User: One aspartate on a helix of the target hydrogen-bonds to the backbone of four consecutive residues of a nanobody binder. The target is charged multivesicular body protein 3 from Tritrichomonas foetus, possibly just one domain of it.

Target sequence: MMNQVVRLPEVQATMCKLQQEMQKSGIAQEMMDDAMDAIDDTEPEDQELATKLIYNQIVGEINKAGTKQIEPIPIDPTEIQENPELVKLAAS

Starting nanobody: EVQLVESGGGLVQAGGSLGLSCSASGLTSGFHTLGWYRQAPGKQREFVARIGYFGRTNYADTVKGRFTISRDNAKNTVYLQMNSLKPEDTAVYYCSSEDSYGDQYWGQGTLVTVSS

Computed backbone of the complex, before any changes:
Amino acid sequence: MMNQVVRLPEVQATMCKLQQEMQKSGIAQEMMDDAMDAIDDTEPEDQELATKLIYNQIVGEINKAGTKQIEPIPIDPTEIQENPELVKLAAS
Amino acid sequence: EVQLVESGGGLVQAGGSLGLSCSASGLTSGFHTLGWYRQAPGKQREFVARIGYFGRTNYADTVKGRFTISRDNAKNTVYLQMNSLKPEDTAVYYCSSEDSYGDQYWGQGTLVTVSS
């Protein structure tokens, strides 16, 4: 991805590995692209939580496909409820 | 089974506005891209707009700046706000859903007629 926007290095590495698992599971690339855009549109201070939310949603899809079982990242729901952007994302 | 039900179609004068909605049910695999296509008499169905589960949008060039797609994931509902309508926007508008595996589903359509 040729993106010059500031992003946490662990976001890039984590989502890249998840993309590999999505390709193996036959899940459309459009979902990963959509997810990365959503993270990129999040304020920098919220990007870590947004990544965890999106990671867990994609992990759910991979686990339904049955090719691999990946543990979701624990998230404190009270951290989400304080931020309207994250509440919208979590409702997804 | 996936079911898509459109509403909001009708007759509107050129330059006017109209909002469409589509309620989706039976979405069992999670992340669906939702969208709108349209078909005018004697023409092939054409893409209008789509919105991804996480909010990414795409529009046909013919509607950019006039139409806005949005969605409410809690209700599994997609909306199309159509402004500055033209007679050439007259068509049956179809709601569509594409799941994360690429399978596509269609509603029955709602007629939009734009009169001069």

How do the two fit together?

Advisor: That residue is the target's Asp34, and its partners are Tyr53, Phe54, Gly55 and Arg56 in the binder's CDR2, numbering sequentially along each chain. In CDR1, the binder's Phe31 rests on the target's Met31, Gln57, Ile58 and Glu61, while CDR3 meets the target loop from Gly26 to Ala28. All structures and binding outcomes here are predicted rather than measured. Each round mutates the current lead, initially this nanobody, and is judged against it.

User: Is binding preserved, improved or reduced by mutating serine 100 to tyrosine?

Advisor: Reduced, the prediction says. Ser100 in CDR3 makes a backbone-to-backbone hydrogen bond with the target's Ala28. The tyrosine variant has no reliable placement, perhaps because a rigid ring fits poorly here.

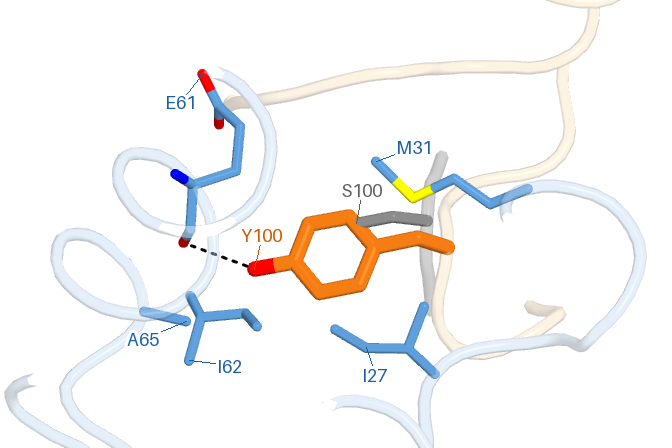
Serine 100 to tyrosine near Ile27, Met31 and Glu61, with the old side chain gray, the new one orange and target residues blue. Throughout, dashed lines are the polar contacts of just the one model drawn; the description keeps to bonds found in a majority of the models.

User: How would binding shift with tyrosine 101 to isoleucine?

Advisor: It would likely weaken in the model. Tyr101 lies against the target's Gly26 and Ile27, whereas isoleucine only grazes Gly26. The binder's Phe54 also loses the target's Leu89. A broad ring probably covers this loop better.

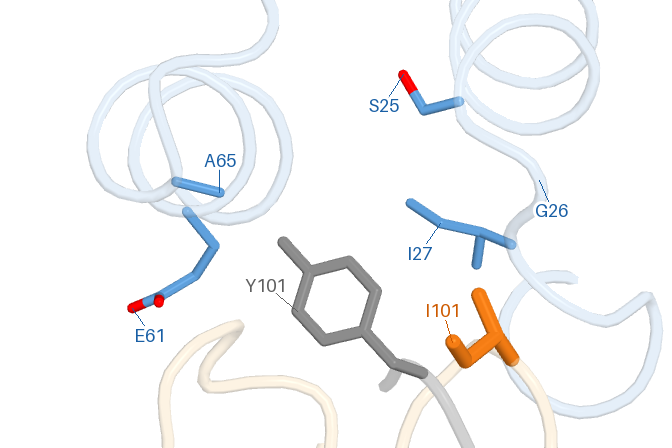
Tyrosine 101 to isoleucine near the target's Gly26 and Ile27.

User: How does arginine 56 to serine fare?

Advisor: It is predicted to fare worse. Arg56 forms salt bridges with the target's Asp33 and Asp37 and leans on Asp34. Serine lacks both the charge and the reach, which may explain why its pose is uncertain.

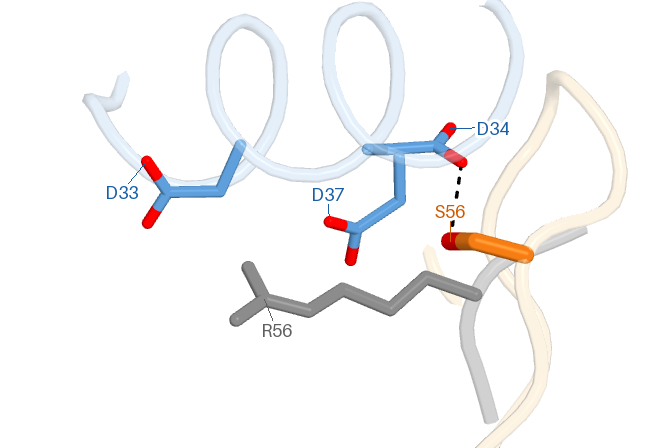
Arginine 56 to serine beside the target's Asp33, Asp34 and Asp37.

User: Does arginine 56 to glycine impair binding?

Advisor: Yes, predicted binding is severely impaired, and no dependable pose emerges. Glycine offers the acidic patch no side chain and may also loosen the loop around the target's Asp34.

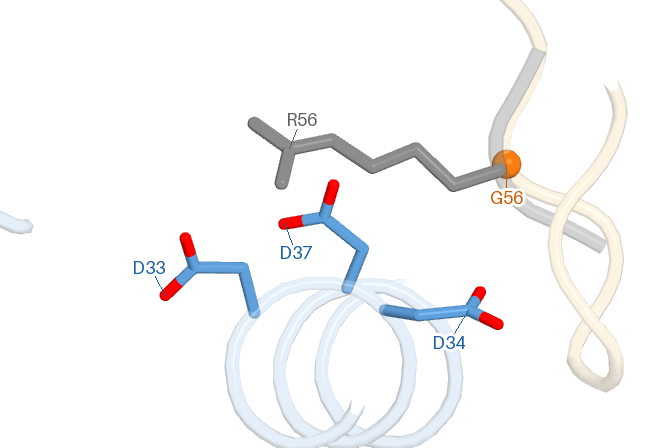
Arginine 56 to glycine, laid onto the earlier pose by the target's Asp33, Asp34 and Asp37.

User: What does phenylalanine 54 to leucine do to binding?

Advisor: It greatly reduces it, as modelled. The binder's Phe54 nestles among the target's Asp34, Ala35, Ile54 and Leu89. The leucine variant cannot be placed with confidence, suggesting that this pocket needs more than hydrophobicity.

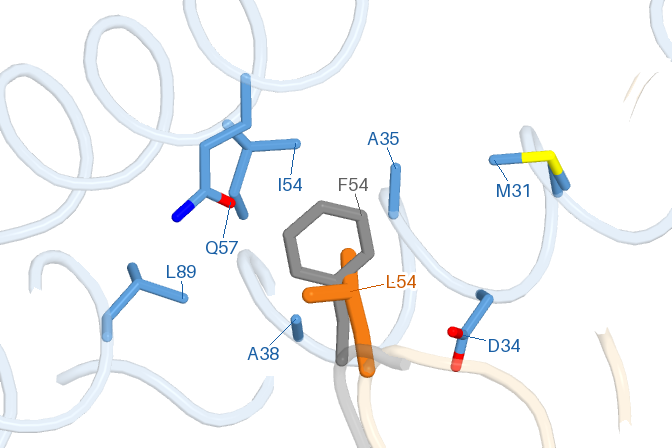
Phenylalanine 54 to leucine among the target's Asp34, Ala35, Ile54 and Leu89.

User: How would binding shift if the binder took on tyrosine 53 to histidine?

Advisor: It is expected to strengthen, so His53 joins the current lead. Histidine keeps the backbone bond to the target's Asp34 but gives up tyrosine's packing and hydrogen bond with Ser92. Meanwhile, the binder's Arg50 gains a salt bridge with the target's Glu30. The smaller ring may let CDR2 settle differently.

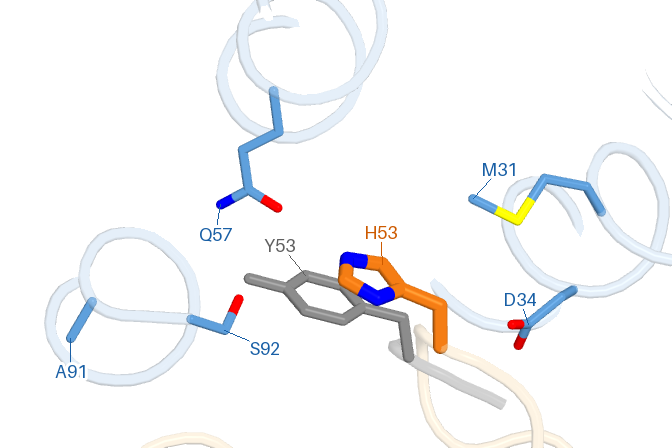
Tyrosine 53 to histidine near the target's Asp34 and Ser92.

User: How does serine 100 to methionine compare with the current lead?

Advisor: It fares better in the prediction and is carried forward. The backbone bond to the target's Ala28 stays, and methionine adds packing against Ile27, Met31 and Glu61. Its flexible, nonpolar chain plausibly fills space that serine leaves empty and tyrosine fits badly.

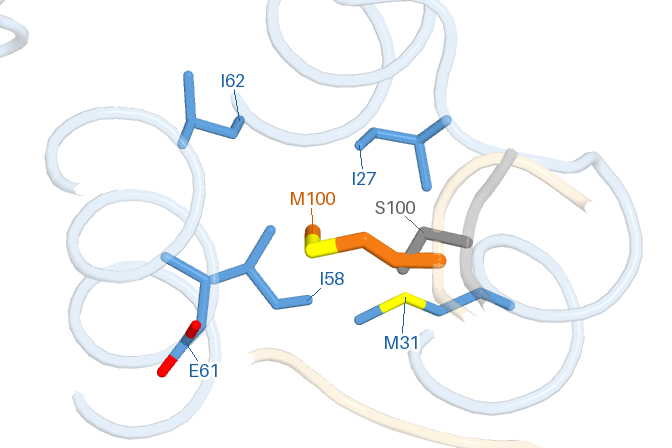
Serine 100 to methionine beside the target's Ile27, Met31 and Glu61.

User: Does serine 29 to phenylalanine impair binding?

Advisor: Yes, in the model it does. Ser29 in CDR1 brushes the target's Glu61, while phenylalanine finds no lasting partner. The binder's Gly30 loses its backbone bond to Glu61, and contact with the target's Ile58 passes from the binder's Phe31 to Phe54. The ring may be disturbing CDR1.

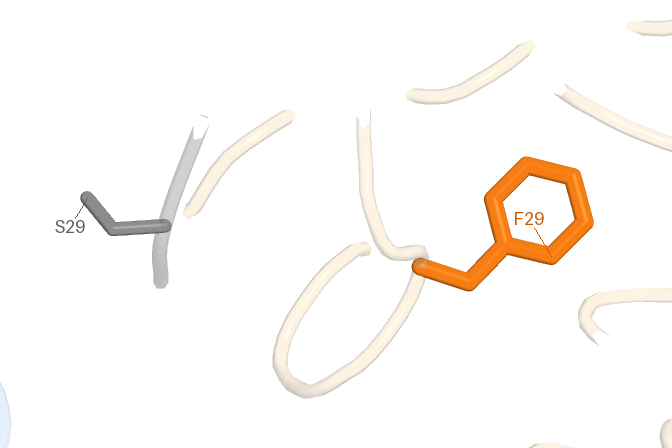
Serine 29 to phenylalanine, with the old binder laid onto the new pose and no target residue close enough to draw.

User: Is binding preserved, improved or reduced by phenylalanine 54 to methionine together with tyrosine 101 to histidine?

Advisor: Sharply reduced, by prediction. Methionine keeps the target's Asp34, Ala38 and Ile54 but misses Ala35 and Leu89. The binder's His101 only skims the target's Ser25 to Ile27. Both spots lose packing, so neither mutation can be singled out.

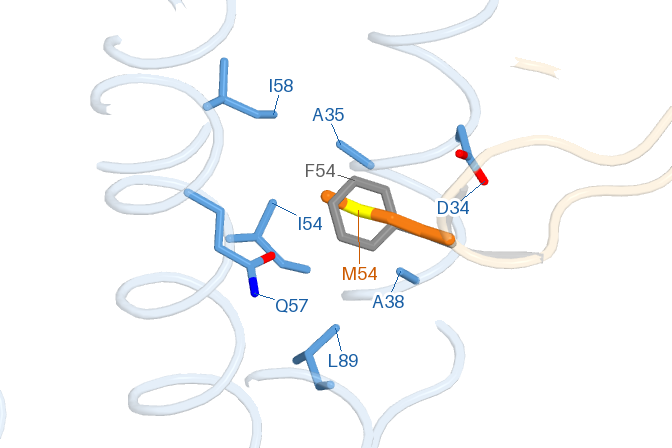
Phenylalanine 54 to methionine among the target's Asp34, Ala38, Ile54 and Leu89.

User: How would binding shift with phenylalanine 31 to tyrosine plus phenylalanine 54 to isoleucine?

Advisor: It is expected to weaken greatly, and the pose is unresolved. One mutation adds a hydroxyl to the ring lying on the target's Met31 and Ile58, and the other takes the ring out of the pocket. Their shares cannot be separated from this pair.

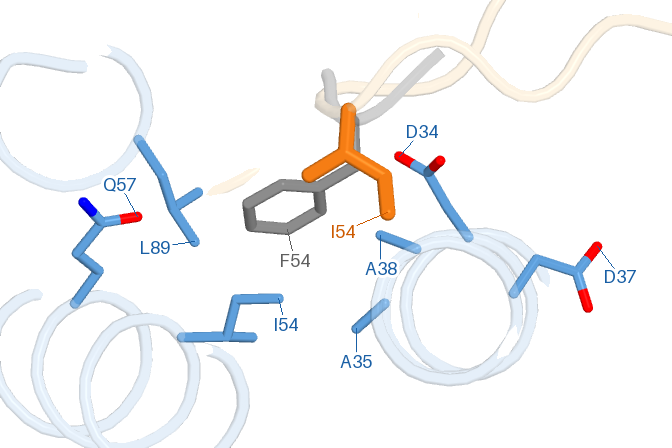
Phenylalanine 54 to isoleucine, laid onto the earlier pose by the target's Asp34, Ala35 and Ile54.

User: How does phenylalanine 54 to isoleucine fare alone?

Advisor: Far worse than the current lead, as computed. It touches the target's Ala35, Ala38 and Ile54 but loses Asp34 and Leu89. The binder's Gly55 also loses its bond to Asp34, while Arg56 slips off the target's Asp33 and Phe31 off Gln57. Branching next to the backbone may distort the loop. This mutation suffices for a large drop, leaving the effect of tyrosine at 31 unknown.

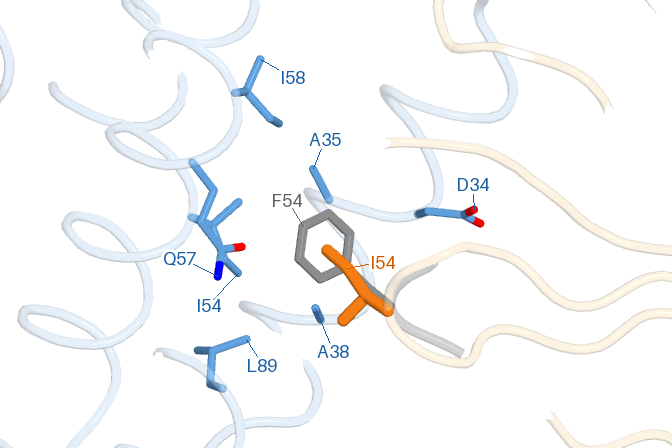
Phenylalanine 54 to isoleucine among the target's Ala35, Ala38 and Ile54.

User: Does glycine 30 to aspartate impair binding?

Advisor: No, predicted binding is about the same, and the current lead stays. Glycine's backbone bond to the target's Glu61 gives way to a like-charge approach, but the binder's Glu98 is no longer close to the target's Glu30. The effects may cancel.

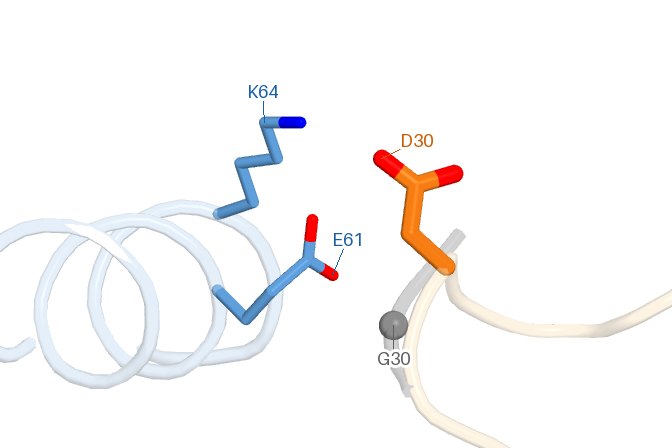
Glycine 30 to aspartate near the target's Glu61 and Lys64.

User: Is binding preserved, improved or reduced by phenylalanine 54 to valine?

Advisor: Heavily reduced in the model, with no trustworthy pose. Valine is probably too short to span the pocket from the target's Asp34 to Leu89.

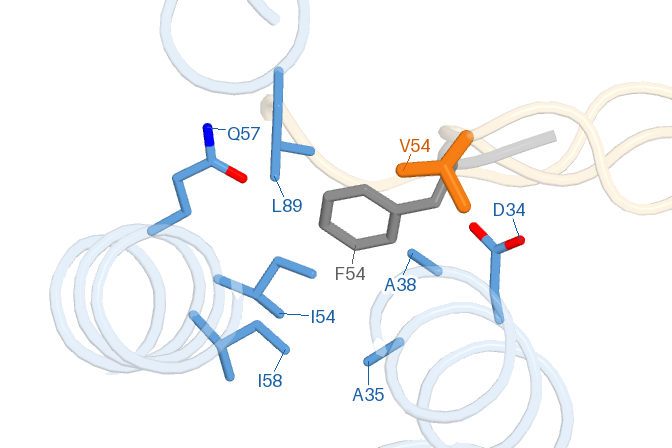
Phenylalanine 54 to valine among the target's Asp34, Ile54 and Leu89.

User: How would binding shift with arginine 56 to tyrosine and asparagine 58 to aspartate?

Advisor: The prediction is that it weakens. Tyrosine keeps the backbone bond to the target's Asp34 and packs against Asp34 and Asp37, but loses the Asp37 salt bridge and the Asp33 contact. Binder position 58 makes no consistent contact before or after. Losing a positive charge and adding a negative one could both hurt beside this acidic helix.

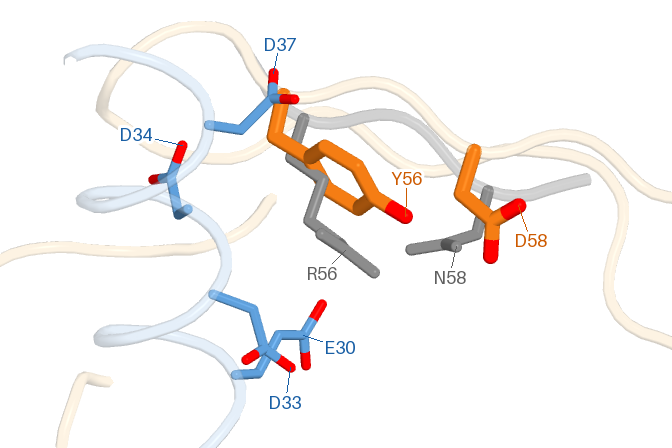
Arginine 56 to tyrosine and asparagine 58 to aspartate near the target's Glu30, Asp34 and Asp37.

User: How does serine 29 to glutamate with phenylalanine 54 to tyrosine fare?

Advisor: Better, by prediction, and both enter the current lead. Tyr54 keeps the pocket contacts, adds the target's Met31 and hydrogen-bonds to Gln57. Glu29, like serine, only brushes the target's Glu61. The binder's Arg56 gains a salt bridge with the target's Glu30, and Glu98 no longer sits near that acid, though Met100 loses the target's Met31. The contacts point to tyrosine, but its contribution is not isolated.

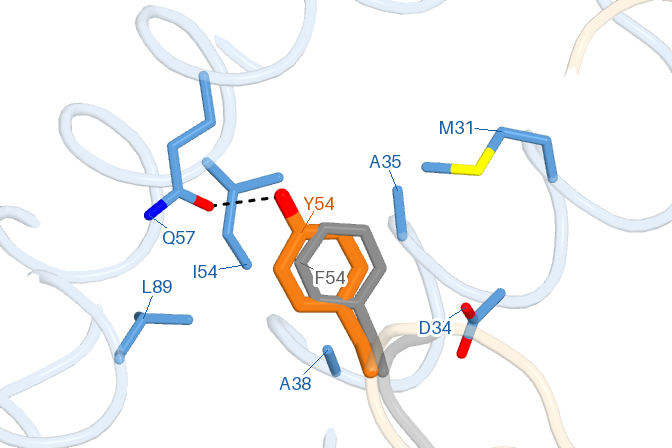
Phenylalanine 54 to tyrosine among the target's Met31, Asp34, Gln57 and Leu89.

User: Does tyrosine 54 to arginine with asparagine 58 to aspartate impair binding?

Advisor: Yes, modelled binding is badly impaired. Arginine still bonds to the target's Asp34 and Gln57 but loses Met31, Ala35 and Leu89. Binder position 58 loses its faint touch on the target's Glu30. A charge probably suits the largely nonpolar pocket poorly, though the aspartate may contribute.

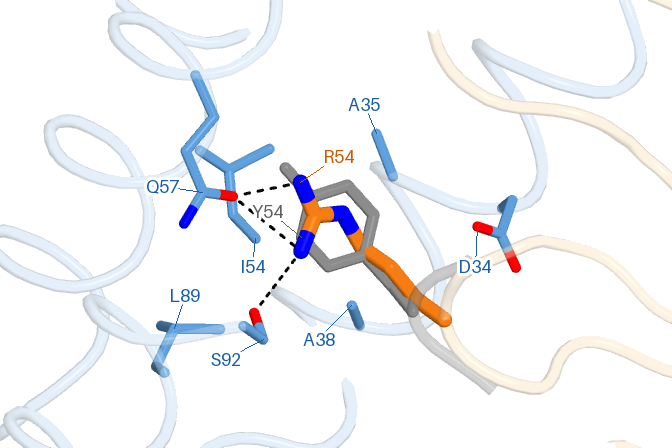
Tyrosine 54 to arginine among the target's Asp34, Ala38 and Gln57.

User: What happens to binding with tyrosine 54 to phenylalanine plus tyrosine 101 to glycine?

Advisor: It is predicted to fall steeply. Phenylalanine stays in the pocket and picks up the target's Ile58, but loses Met31 and the Gln57 hydrogen bond. Gly101 barely reaches the target's Gly26 and leaves Ile27 uncovered. Either loss could matter.

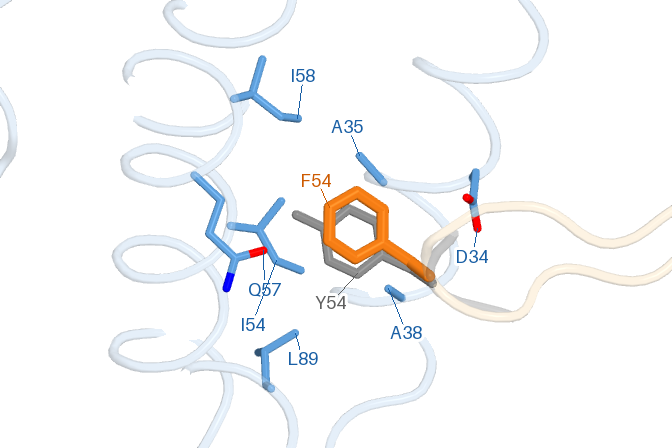
Tyrosine 54 to phenylalanine among the target's Asp34, Gln57, Ile58 and Leu89.

User: Which design comes out best overall?

Advisor: The one carrying Glu29, His53, Tyr54 and Met100. It is predicted to bind far better than the starting nanobody, with a confidently modelled interface.

Final sequence: EVQLVESGGGLVQAGGSLGLSCSASGLTEGFHTLGWYRQAPGKQREFVARIGHYGRTNYADTVKGRFTISRDNAKNTVYLQMNSLKPEDTAVYYCSSEDMYGDQYWGQGTLVTVSS

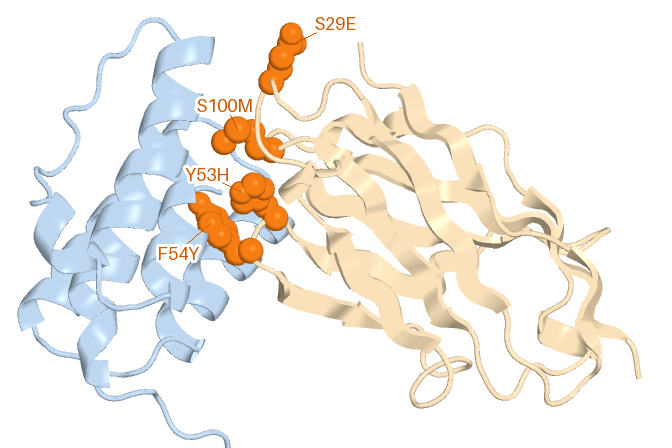
The whole final complex, with the target pale blue, the binder pale orange and side chains that differ from the start as orange spheres.

User: What does this target want from a binder?

Advisor: The predictions favor a CDR2 backbone that wraps the target's Asp34, with an aromatic ring at binder position 54, seemingly best as a tyrosine reaching the target's Gln57. They favor histidine over tyrosine at 53, and arginines at 50 and 56 facing the target's acidic Glu30, Asp33 and Asp37. On either side, the binder's Phe31 covers the target's Met31 and Ile58, while flexible Met100 and aromatic Tyr101 hold the target loop around Ile27.

They disfavor aliphatic or charged side chains at binder position 54, giving up Arg56, shrinking Tyr101, and placing phenylalanine at 29 or tyrosine at 100.